This note follows a nanobody (a single-domain VHH antibody fragment) against L-dopachrome isomerase from Protostomia. The structures, contacts and outcomes below are all a computational model's view of the interface; none is a laboratory result. Residues are numbered sequentially along each chain shown, not by an antibody numbering scheme.

Target sequence: MPTLTINTNLPASSIPNDFLKTTANVVAASLGKPLSYVVVHISPGQLMSFGATDEPCAIANLYSIGCLSPKENKKHSAALFEHIEKVLGIKGNRMYINFIDLPATDVGYSGKTFAG

Starting binder sequence: QVQLVESGGGSVQPGESLRLSCQASGRDFSKFDMAWYRQAPGKQRELVARIDWADATTYGDSAWGRFTISRDNTRNTVYLQMTSLNVEDTAVYYCNGESGVFDRSGPSKTYWGRGTQVTVSS

Modelled complex:
Amino acid sequence: MPTLTINTNLPASSIPNDFLKTTANVVAASLGKPLSYVVVHISPGQLMSFGATDEPCAIANLYSIGCLSPKENKKHSAALFEHIEKVLGIKGNRMYINFIDLPATDVGYSGKTFAG
Amino acid sequence: QVQLVESGGGSVQPGESLRLSCQASGRDFSKFDMAWYRQAPGKQRELVARIDWADATTYGDSAWGRFTISRDNTRNTVYLQMTSLNVEDTAVYYCNGESGVFDRSGPSKTYWGRGTQVTVSS
Repeated sequence: MPTLTINTNLPASSIPNDFLKTTANVVAASLGKPLSYVVVHISPGQLMSFGATDEPCAIANLYSIGCLSPKENKKHSAALFEHIEKVLGIKGNRMYINFIDLPATDVGYSGKTFAG
Repeated sequence: QVQLVESGGGSVQPGESLRLSCQASGRDFSKFDMAWYRQAPGKQRELVARIDWADATTYGDSAWGRFTISRDNTRNTVYLQMTSLNVEDTAVYYCNGESGVFDRSGPSKTYWGRGTQVTVSS
């Protein structure tokens, strides 16, 4: 935790080899969370549309224990949209990012929750 | 004020054992990821051992099989038990703590101790 999940209709061949690593660094830097706790998951080749067209598009969820205030989310949105357009070519008007704040009680890790 | 203070360093002969302690103060470190790093003269600082807030451990290549990291949250203390010491273990050993993912606002915090010298010589 944090976790970024991405679904896209881009083919797997369009995903750069270093996408998971570069994207994890963006997430860690934007949230101020340790890189070692960041998970990035991308599902390419998905049956999707945006605005009833099948041009390149995506939907993403960013989960975090805090650091998702309204002001911070503006920063995260700017950083993630810039990165994803640069590396995947998906335009900002063809993608949503949902920001999902989780309590420590609701995240499991190592047989425990982050609340103990 | 937050501090990490290492102790237990000293001079020993090859094959001997030594236990390092890191006393944390100024806040509760039970939810921190804690680690020992070391730096020999002319070398870069390297990870020796890490213990996360859930007590999962990771060891650097130089430490596996010989060193054990542990923590006592009631004493706010982290330990490094070193056995089968050799000359190449001579270094300054540093305690490290990182607040990690638990901070709901602001960036994670990282703290370093000043280090304790371990010298292995015959």

The starting design sits on a surface built largely from target loops, and it uses all three of its own variable loops (CDRs). In CDR1, D33 hydrogen-bonds to target Y37. In CDR2, D52 hydrogen-bonds to target Y109, A54 rests against the same tyrosine, and W53 hydrogen-bonds to target Y37 while lying over Y109, K112, T113 and F114. CDR3 supplies the rest. E98 and S108 lean on target P34, and the backbone of S108 pairs with that of target G32. V101 sits among target M1, K33 and F114, and F102 also meets F114. The backbones of V101 and D103 both hydrogen-bond to target K33. R104 is the busiest residue: it forms a salt bridge with target D101, a side-chain hydrogen bond to the backbone of L102, a backbone pairing with C67, and contacts with I65 and G66.

Each round changes the running best, meaning the design with the best predicted binding so far. A changed design replaces it only when predicted to bind better.

## Round 1: W53Y, G100W, F102W, G106L

The changes are made to the starting design. W53 spans target Y37, Y109, K112, T113 and F114, and F102 meets F114. The two glycines make only light contact, G100 with target K33 and P34, G106 with G32 and C67.

In this model, the four changes together appear to leave the binder much worse at binding the target, so the starting design remains the running best. The changed binder has no reliably predicted placement, so no new contacts can be read. One plausible reason is bulk: tryptophan and leucine replace two glycines in a closely fitted loop.

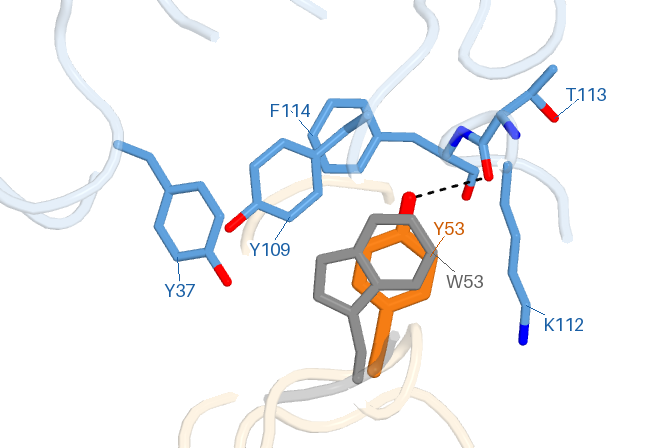
Close-up of W53Y, with the old side chain in gray, the new one in orange and target residues Y37, Y109, K112, T113 and F114 in blue. These views use one predicted model apiece and draw its polar contacts as dashes; the text follows the consensus of the predictions, so the two can differ.

## Round 2: W53M, S105Y

W53 has the same broad set of target contacts as before, and S105 in CDR3 only brushes target C67. The first change swaps a large aromatic side chain for a flexible, sulfur-containing one; the second puts a bulky aromatic in place of a small polar residue.

Scored: W53M with S105Y. Verdict: a predicted loss, and the running best stays as it was. Again the model settles on no dependable position for the changed residues. Methionine lacks tryptophan's flat ring and its ability to hydrogen-bond to target Y37, which may contribute, though S105Y could matter as much.

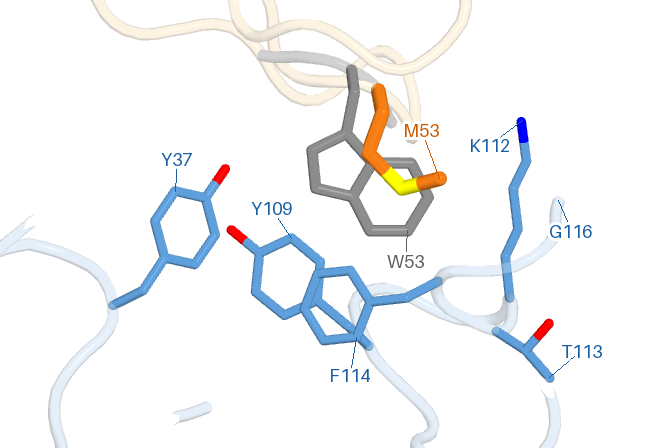
Close-up of W53M beside target residues Y37, Y109, K112, T113, F114 and G116.

## Round 3: D28G, V101I

D28 in CDR1 has no steady contact with the target. V101 touches target M1, K33 and F114, and its backbone hydrogen-bonds to K33.

Relative to the running best, D28G with V101I likely makes a tighter binder, by a plain margin, and this design becomes the new running best. I101 keeps the backbone bond to target K33 and the contact with F114, and now reaches P34 and Y37 in place of M1 and the K33 side chain. G28 still touches nothing steadily. Elsewhere W53 loses target T113 and R104 loses I65. The larger, greasier isoleucine probably suits the proline and tyrosine it meets, but the round doesn't separate its effect from that of D28G.

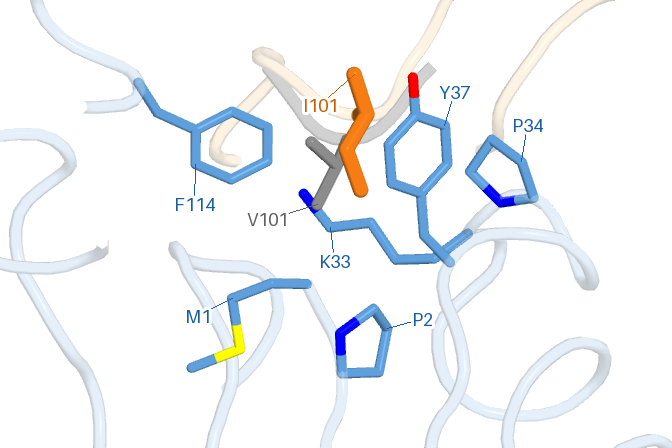
Close-up of V101I beside target residues M1, P2, K33, P34, Y37 and F114.

## Round 4: S105F, S108V

S105 grazes target C67. S108 pairs backbone to backbone with target G32 and rests against P34. Both changes replace a small polar side chain with a hydrophobic one.

Binding to the target under S105F and S108V is predicted to be impaired, and the round 3 design is kept. The contacts at the changed positions are essentially the same: F105 still only grazes C67, and V108 keeps both G32 and P34. The visible cost lies nearby, where I101 loses its backbone bond to target K33 and its contact with P34. The new side chains may disturb the loop, but the contacts don't show which one is responsible.

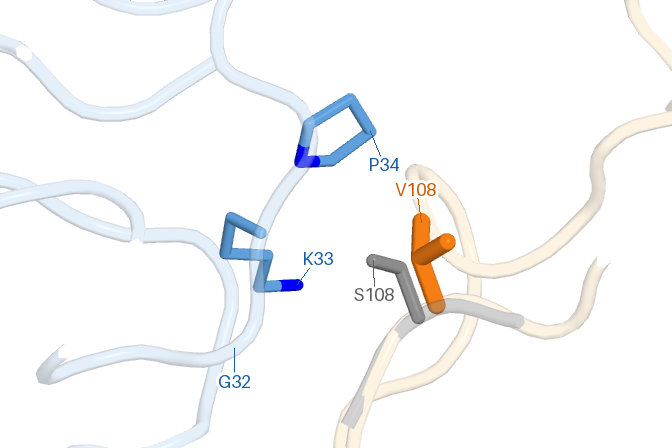
Close-up of S108V beside target residues G32, K33 and P34.

## Round 5: D52E, D55G, E98V, D103N

D52 hydrogen-bonds to target Y109 and rests against it. D55 has no steady target contact, E98 leans on target P34, and the backbone of D103 hydrogen-bonds to K33. Three of the four changes remove a negative charge; D52E keeps one on a longer side chain.

If these four changes are made, the binder is expected to bind the target better, again by a plain margin, and they are carried forward. E52 keeps both interactions with Y109, and N103 keeps the backbone bond to K33. V98 touches P34 only lightly, and G55 touches nothing steadily. F102 gains target I65 and P107 gains G32, while W53 loses its hydrogen bond to Y37 and its contact with Y109, which A54 loses too. Since more contacts go than arrive, they don't explain the gain, and no single change can be credited.

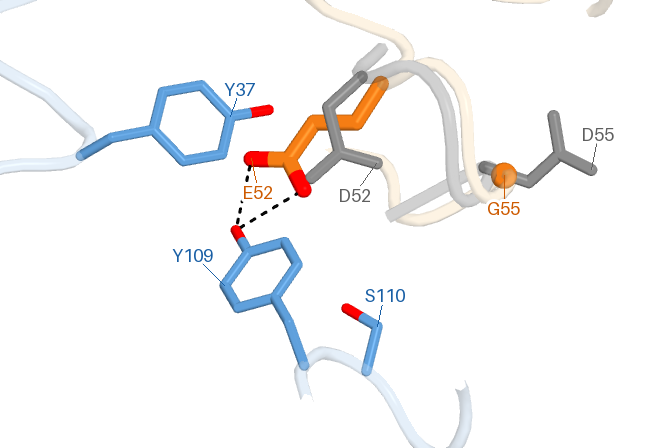
Close-up of D52E and D55G beside target residues Y37, Y109 and S110.

## Round 6: E52F, V98I

E52 holds target Y109 through a hydrogen bond and direct contact. V98 lies lightly against target P34.

In this model, E52F with V98I appears to leave the binder much worse at binding the target, and the round 5 design stands. F52 turns to target Y37 and gives up Y109 altogether, I98 touches P34 as lightly as valine did, and W53 regains its hydrogen bond to Y37. A likely reason is that phenylalanine's side chain cannot hydrogen-bond to Y109 as an acid can.

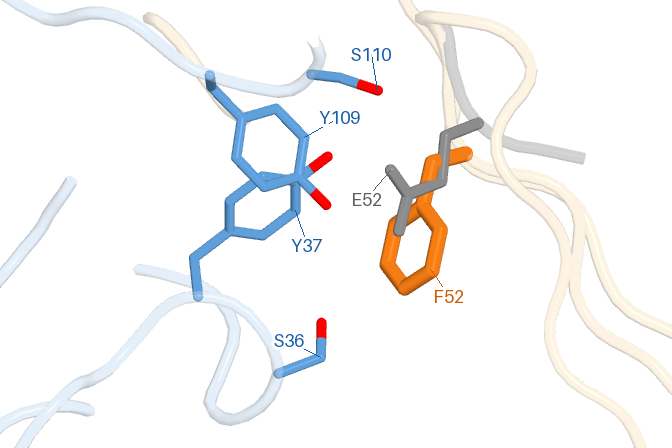
Close-up of E52F beside target residues S36, Y37, Y109 and S110.

## Round 7: D33E, V98Y, R104S, S108I

D33 hydrogen-bonds to target Y37, and V98 lightly touches P34. R104 bridges to target D101, bonds to the backbones of L102 and C67, and covers G66. S108 pairs with the backbone of G32, adds a side-chain hydrogen bond to it, and rests on P34.

Scored: the four changes together. Verdict: a large predicted loss, with the running best unchanged. The model offers no trustworthy placement, so the new contacts are unknown. Serine carries no charge to pair with target D101, which may be part of the cost, but three other changes came with it.

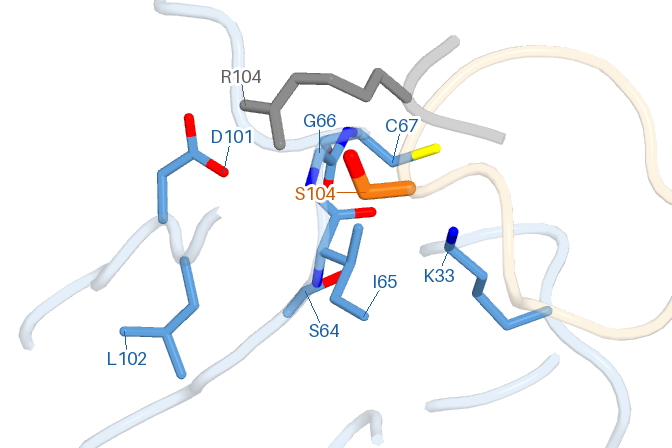
Close-up of R104S, with the variant laid onto the earlier design's pose, beside target residues K33, S64, I65, G66, C67, D101 and L102.

## Round 8: R50K, A54I

R50 has no steady contact with the target. A54 sits lightly against target S110 and K112. R50K keeps the positive charge, and A54I greatly enlarges a small hydrophobic side chain.

R50K with A54I likely makes the binder, relative to the running best, a tighter one by a plain margin, and the pair is carried forward. I54 now sits firmly against target Y109, S110 and K112, and K50 lightly touches S36. In exchange, I101 loses its backbone bond to K33 and P107 its contact with G32. The extra hydrophobic surface of isoleucine is the probable reason, although R50K is not tested separately.

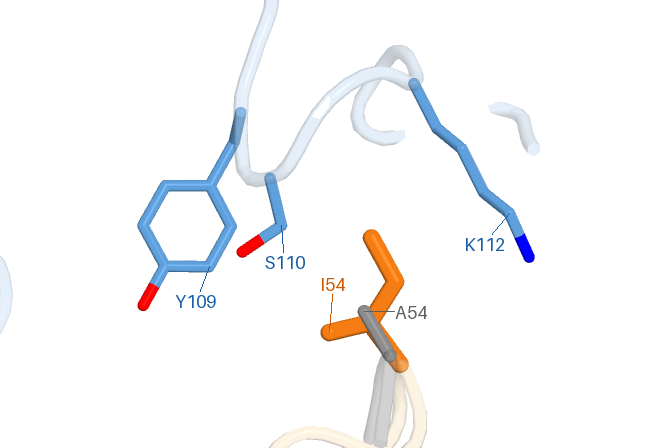
Close-up of A54I beside target residues Y109, S110 and K112.

## Round 9: I54T, F102W

I54 covers target Y109, S110 and K112, while F102 sits against I65 and F114. I54T trades a hydrophobic side chain for a smaller, more polar one, and F102W enlarges an aromatic.

Binding to the target under I54T and F102W is predicted to be preserved. With no improvement, the round 8 design remains the running best. T54 keeps Y109 and S110 but loses K112. W102 keeps I65 and F114 and adds a side-chain hydrogen bond to the backbone of F114. That new bond may offset the smaller contact at position 54.

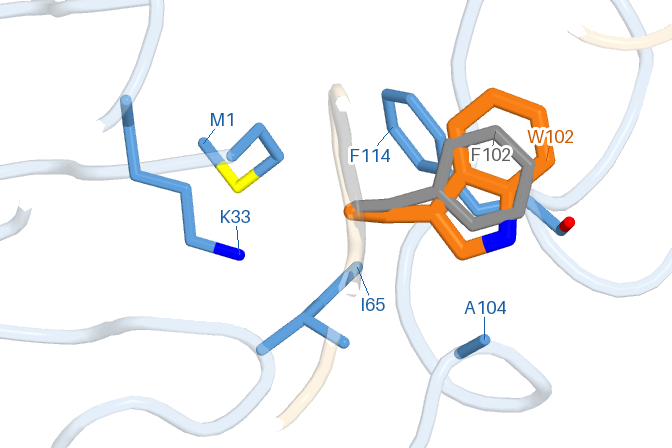
Close-up of F102W beside target residues M1, K33, I65, A104 and F114.

## Round 10: W53V, S105V

In the running best, W53 rests on target F114, and S105 brushes C67. Valine is much smaller than tryptophan and has no ring.

If W53V and S105V are made, the binder is expected to bind the target much worse, and neither is kept. V53 has no steady target contact, and V105 still only brushes C67. I54 swaps its contact with K112 for a backbone hydrogen bond to it, I101 regains its backbone bond to K33, and P107 regains G32, but F102 loses I65. Valine is probably too small to cover F114.

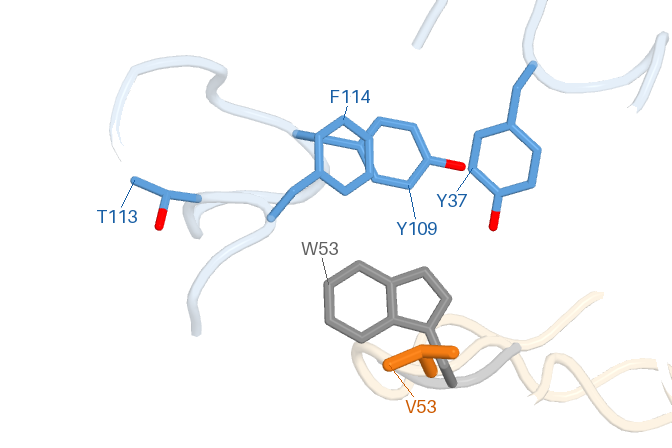
Close-up of W53V beside target residues Y37, Y109, T113 and F114.

## Round 11: I101T, G106D

I101 sits between target P34 and Y37, and G106 grazes C67. One change makes a hydrophobic residue more polar; the other gives a glycine a charged side chain.

In this model, I101T with G106D appears to leave the binder much worse at binding the target, and the running best holds. T101 keeps Y37 but loses P34, D106 has no steady contact, and P107 gains G32. Threonine's smaller hydrophobic surface may account for part of the loss; G106D may account for some too.

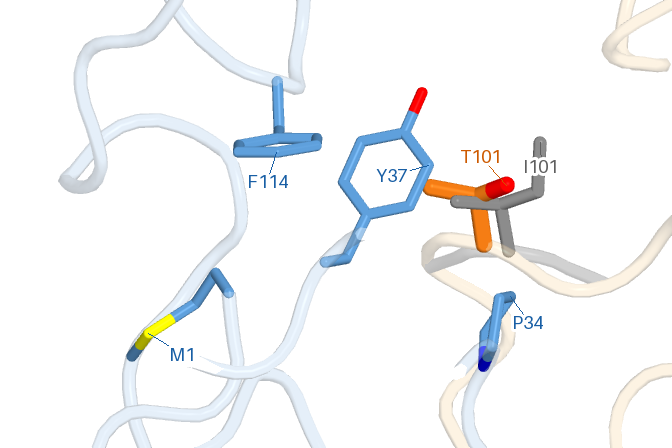
Close-up of I101T beside target residues M1, P34, Y37 and F114.

## Round 12: E52D, R104D

E52 hydrogen-bonds to target Y109 and rests against it. R104 holds target D101, L102, C67 and G66. E52D restores the starting residue, while R104D reverses a charge.

Scored: E52D with R104D. Verdict: a large predicted loss, and the running best is retained. D52 keeps the hydrogen bond to Y109 but not the wider contact, and D104 touches nothing steadily. I101 loses P34, F102 loses I65 and N103 loses its backbone bond to K33, while S108 gains contact with K33. The likeliest reason is that an aspartate at 104 would face target D101 with the same negative charge.

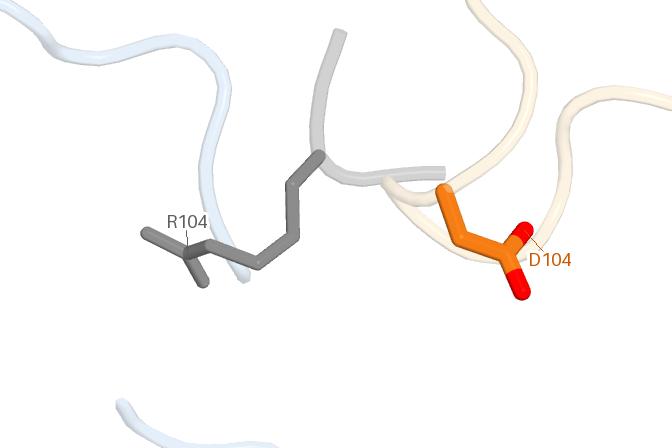
Close-up of R104D, with the old binder laid onto the new pose and no target residue close enough to be drawn.

## Round 13: F102Y, R104S

F102 touches target I65 and F114, and R104 has its full set of bonds around D101. F102Y adds a hydroxyl to the ring, and R104S removes both length and charge.

F102Y with R104S likely makes the binder, relative to the running best, a much looser one, so neither is adopted. Y102 keeps F114 but loses I65, and S104 only grazes C67. E52 gains a hydrogen bond to Y37, I101 a backbone bond to K33, and P107 contact with G32, while I101 loses P34. These gains don't make up for the loss, probably because serine cannot replace the salt bridge to D101.

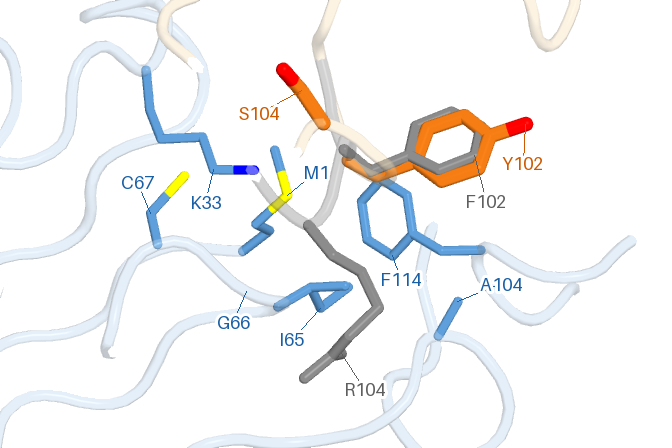
Close-up of R104S and F102Y beside target residues M1, K33, I65, G66, C67, A104 and F114.

## Round 14: W53Y, R104K, S105V, P107T

W53 rests on target F114, R104 anchors to D101 and its neighbors, S105 brushes C67, and P107 lightly touches G32. R104K keeps the positive charge but changes the group that carries it.

Binding to the target under these four changes is predicted to be strongly impaired, and the running best is untouched. No dependable placement emerges, so nothing can be said about new contacts. Lysine has fewer hydrogen-bonding groups than arginine, a possible factor that this round cannot isolate.

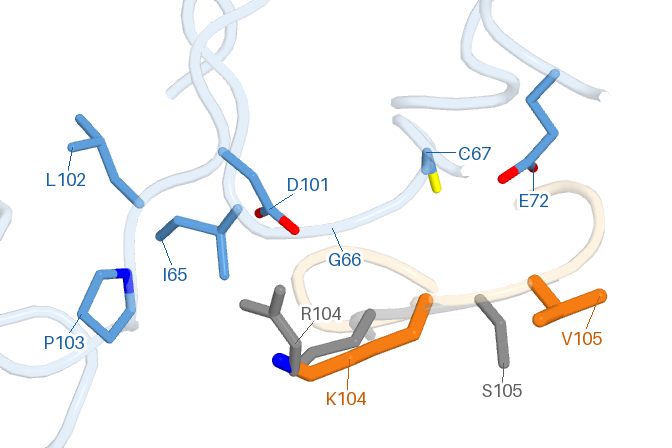
Close-up of R104K and S105V beside target residues I65, G66, C67, E72, D101, L102 and P103.

## Round 15: I101S, R104H

I101 covers target P34 and Y37, and R104 bonds to D101, L102 and C67. Serine is small and polar; histidine is shorter than arginine and often uncharged.

If I101S and R104H are made, the binder is expected to bind the target much worse, and both are dropped. S101 keeps P34 but loses Y37. H104 only skims I65 and C67, without the bonds to D101 and L102. E52 gains a hydrogen bond to Y37, and F102 loses I65. Histidine's weaker charge and shorter reach probably contribute, alongside the loss of hydrophobic surface at 101.

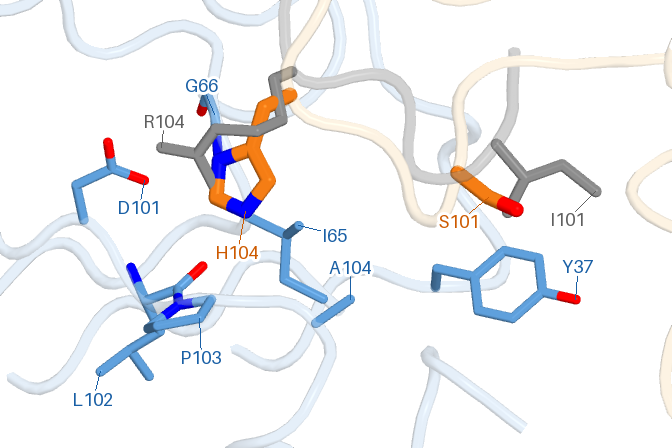
Close-up of R104H and I101S beside target residues Y37, I65, G66, D101, L102, P103 and A104.

## Round 16: W53H, R104K, S105L, P107M

The same four positions change as in round 14, with the same target contacts at stake: F114 for W53, the D101 region for R104, and light touches on C67 and G32 for S105 and P107.

In this model, the four changes appear to leave the binder much worse at binding the target, and the running best stands. The predicted placement is again too uncertain to read. Histidine offers less hydrophobic surface than tryptophan, which may matter, but the contacts cannot settle it.

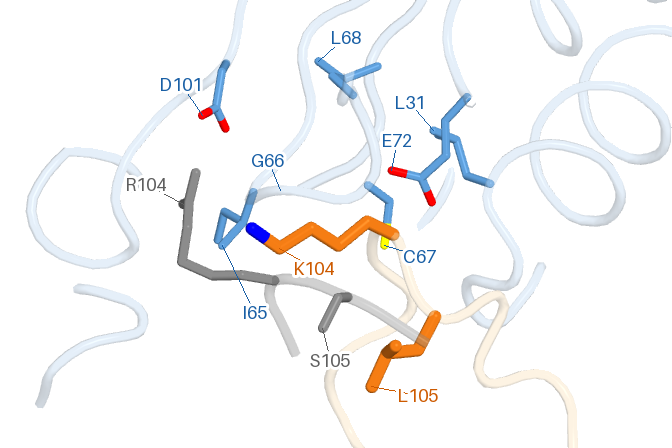
Close-up of R104K and S105L, with the variant laid onto the earlier design's pose, beside target residues L31, I65, G66, C67, L68, E72 and D101.

## Round 17: W53F, I101P, F102P, S105V

W53 rests on target F114, I101 on P34 and Y37, and F102 on I65 and F114, while S105 brushes C67. Two neighboring CDR3 residues become proline.

Scored: the four changes together. Verdict: a large predicted loss, and the running best is unchanged. F53 keeps F114, P101 keeps only Y37, and P102 keeps F114 and gains a backbone bond to K33 but loses I65. V105 still brushes C67. I54 loses S110, and R104, though unchanged, loses its bonds to the backbones of C67 and L102. Two rigid prolines may well force the loop out of shape.

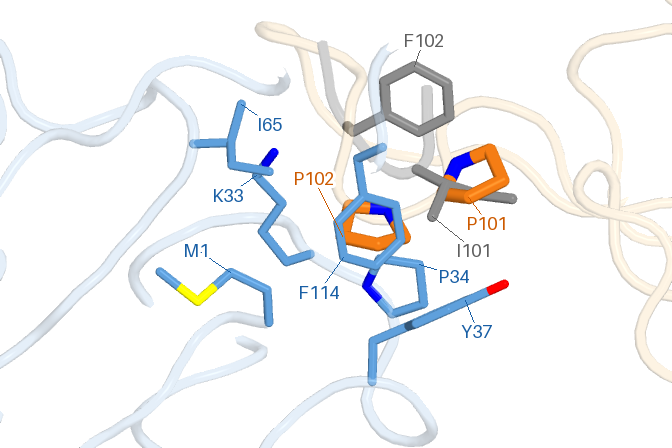
Close-up of F102P and I101P beside target residues M1, K33, P34, Y37, I65 and F114.

## The best design and what the target wants

The best design overall is the one from round 8, predicted to bind far better than the starting design. It carries D28G, R50K, D52E, A54I, D55G, E98V, V101I and D103N.

Final binder sequence: QVQLVESGGGSVQPGESLRLSCQASGRGFSKFDMAWYRQAPGKQRELVAKIEWIGATTYGDSAWGRFTISRDNTRNTVYLQMTSLNVEDTAVYYCNGVSGIFNRSGPSKTYWGRGTQVTVSS

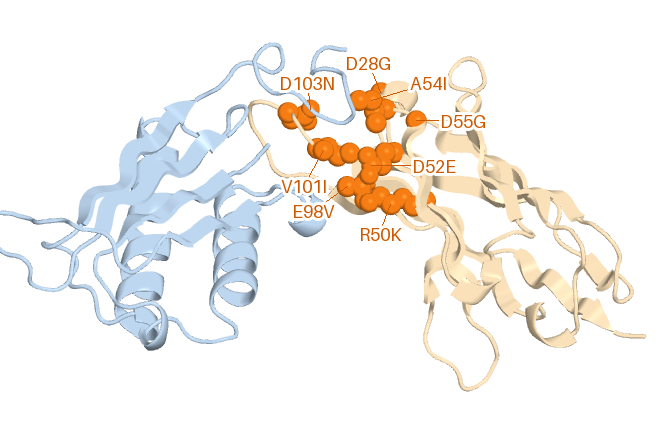
The whole final complex, with the target in pale blue, the binder in pale orange, and the side chains that differ from the starting design as orange spheres.

The predictions favor an arginine at 104, where its charge and hydrogen bonds meet target D101 and L102. Serine, aspartate, lysine and histidine all appear only in rounds with large losses, though always beside other changes. They also favor tryptophan at 53, over target F114: tyrosine, methionine, valine, histidine and phenylalanine all fall in losing rounds, with the same caveat.

Position 101 seems to want a sizable, flexible hydrophobic side chain against target P34 and Y37. Isoleucine arrives with a gain, while threonine, serine and proline accompany losses. Position 102 suits a large aromatic near I65 and F114, with phenylalanine and tryptophan looking interchangeable. Position 54 benefits from more bulk than alanine against Y109, S110 and K112, and threonine may serve about as well as isoleucine. At 52, an acid that can hydrogen-bond to Y109 looks preferable to phenylalanine.

D33, which bonds to target Y37, and S108, which pairs with G32, are best left alone, since their replacements appear only in losing rounds. The same holds for S105 and G106, despite their slight contacts. What to avoid, then, is bulk or charge in the tight part of CDR3, proline at 101 and 102, and a negative charge facing D101. Single changes would be needed to show how much each position contributes.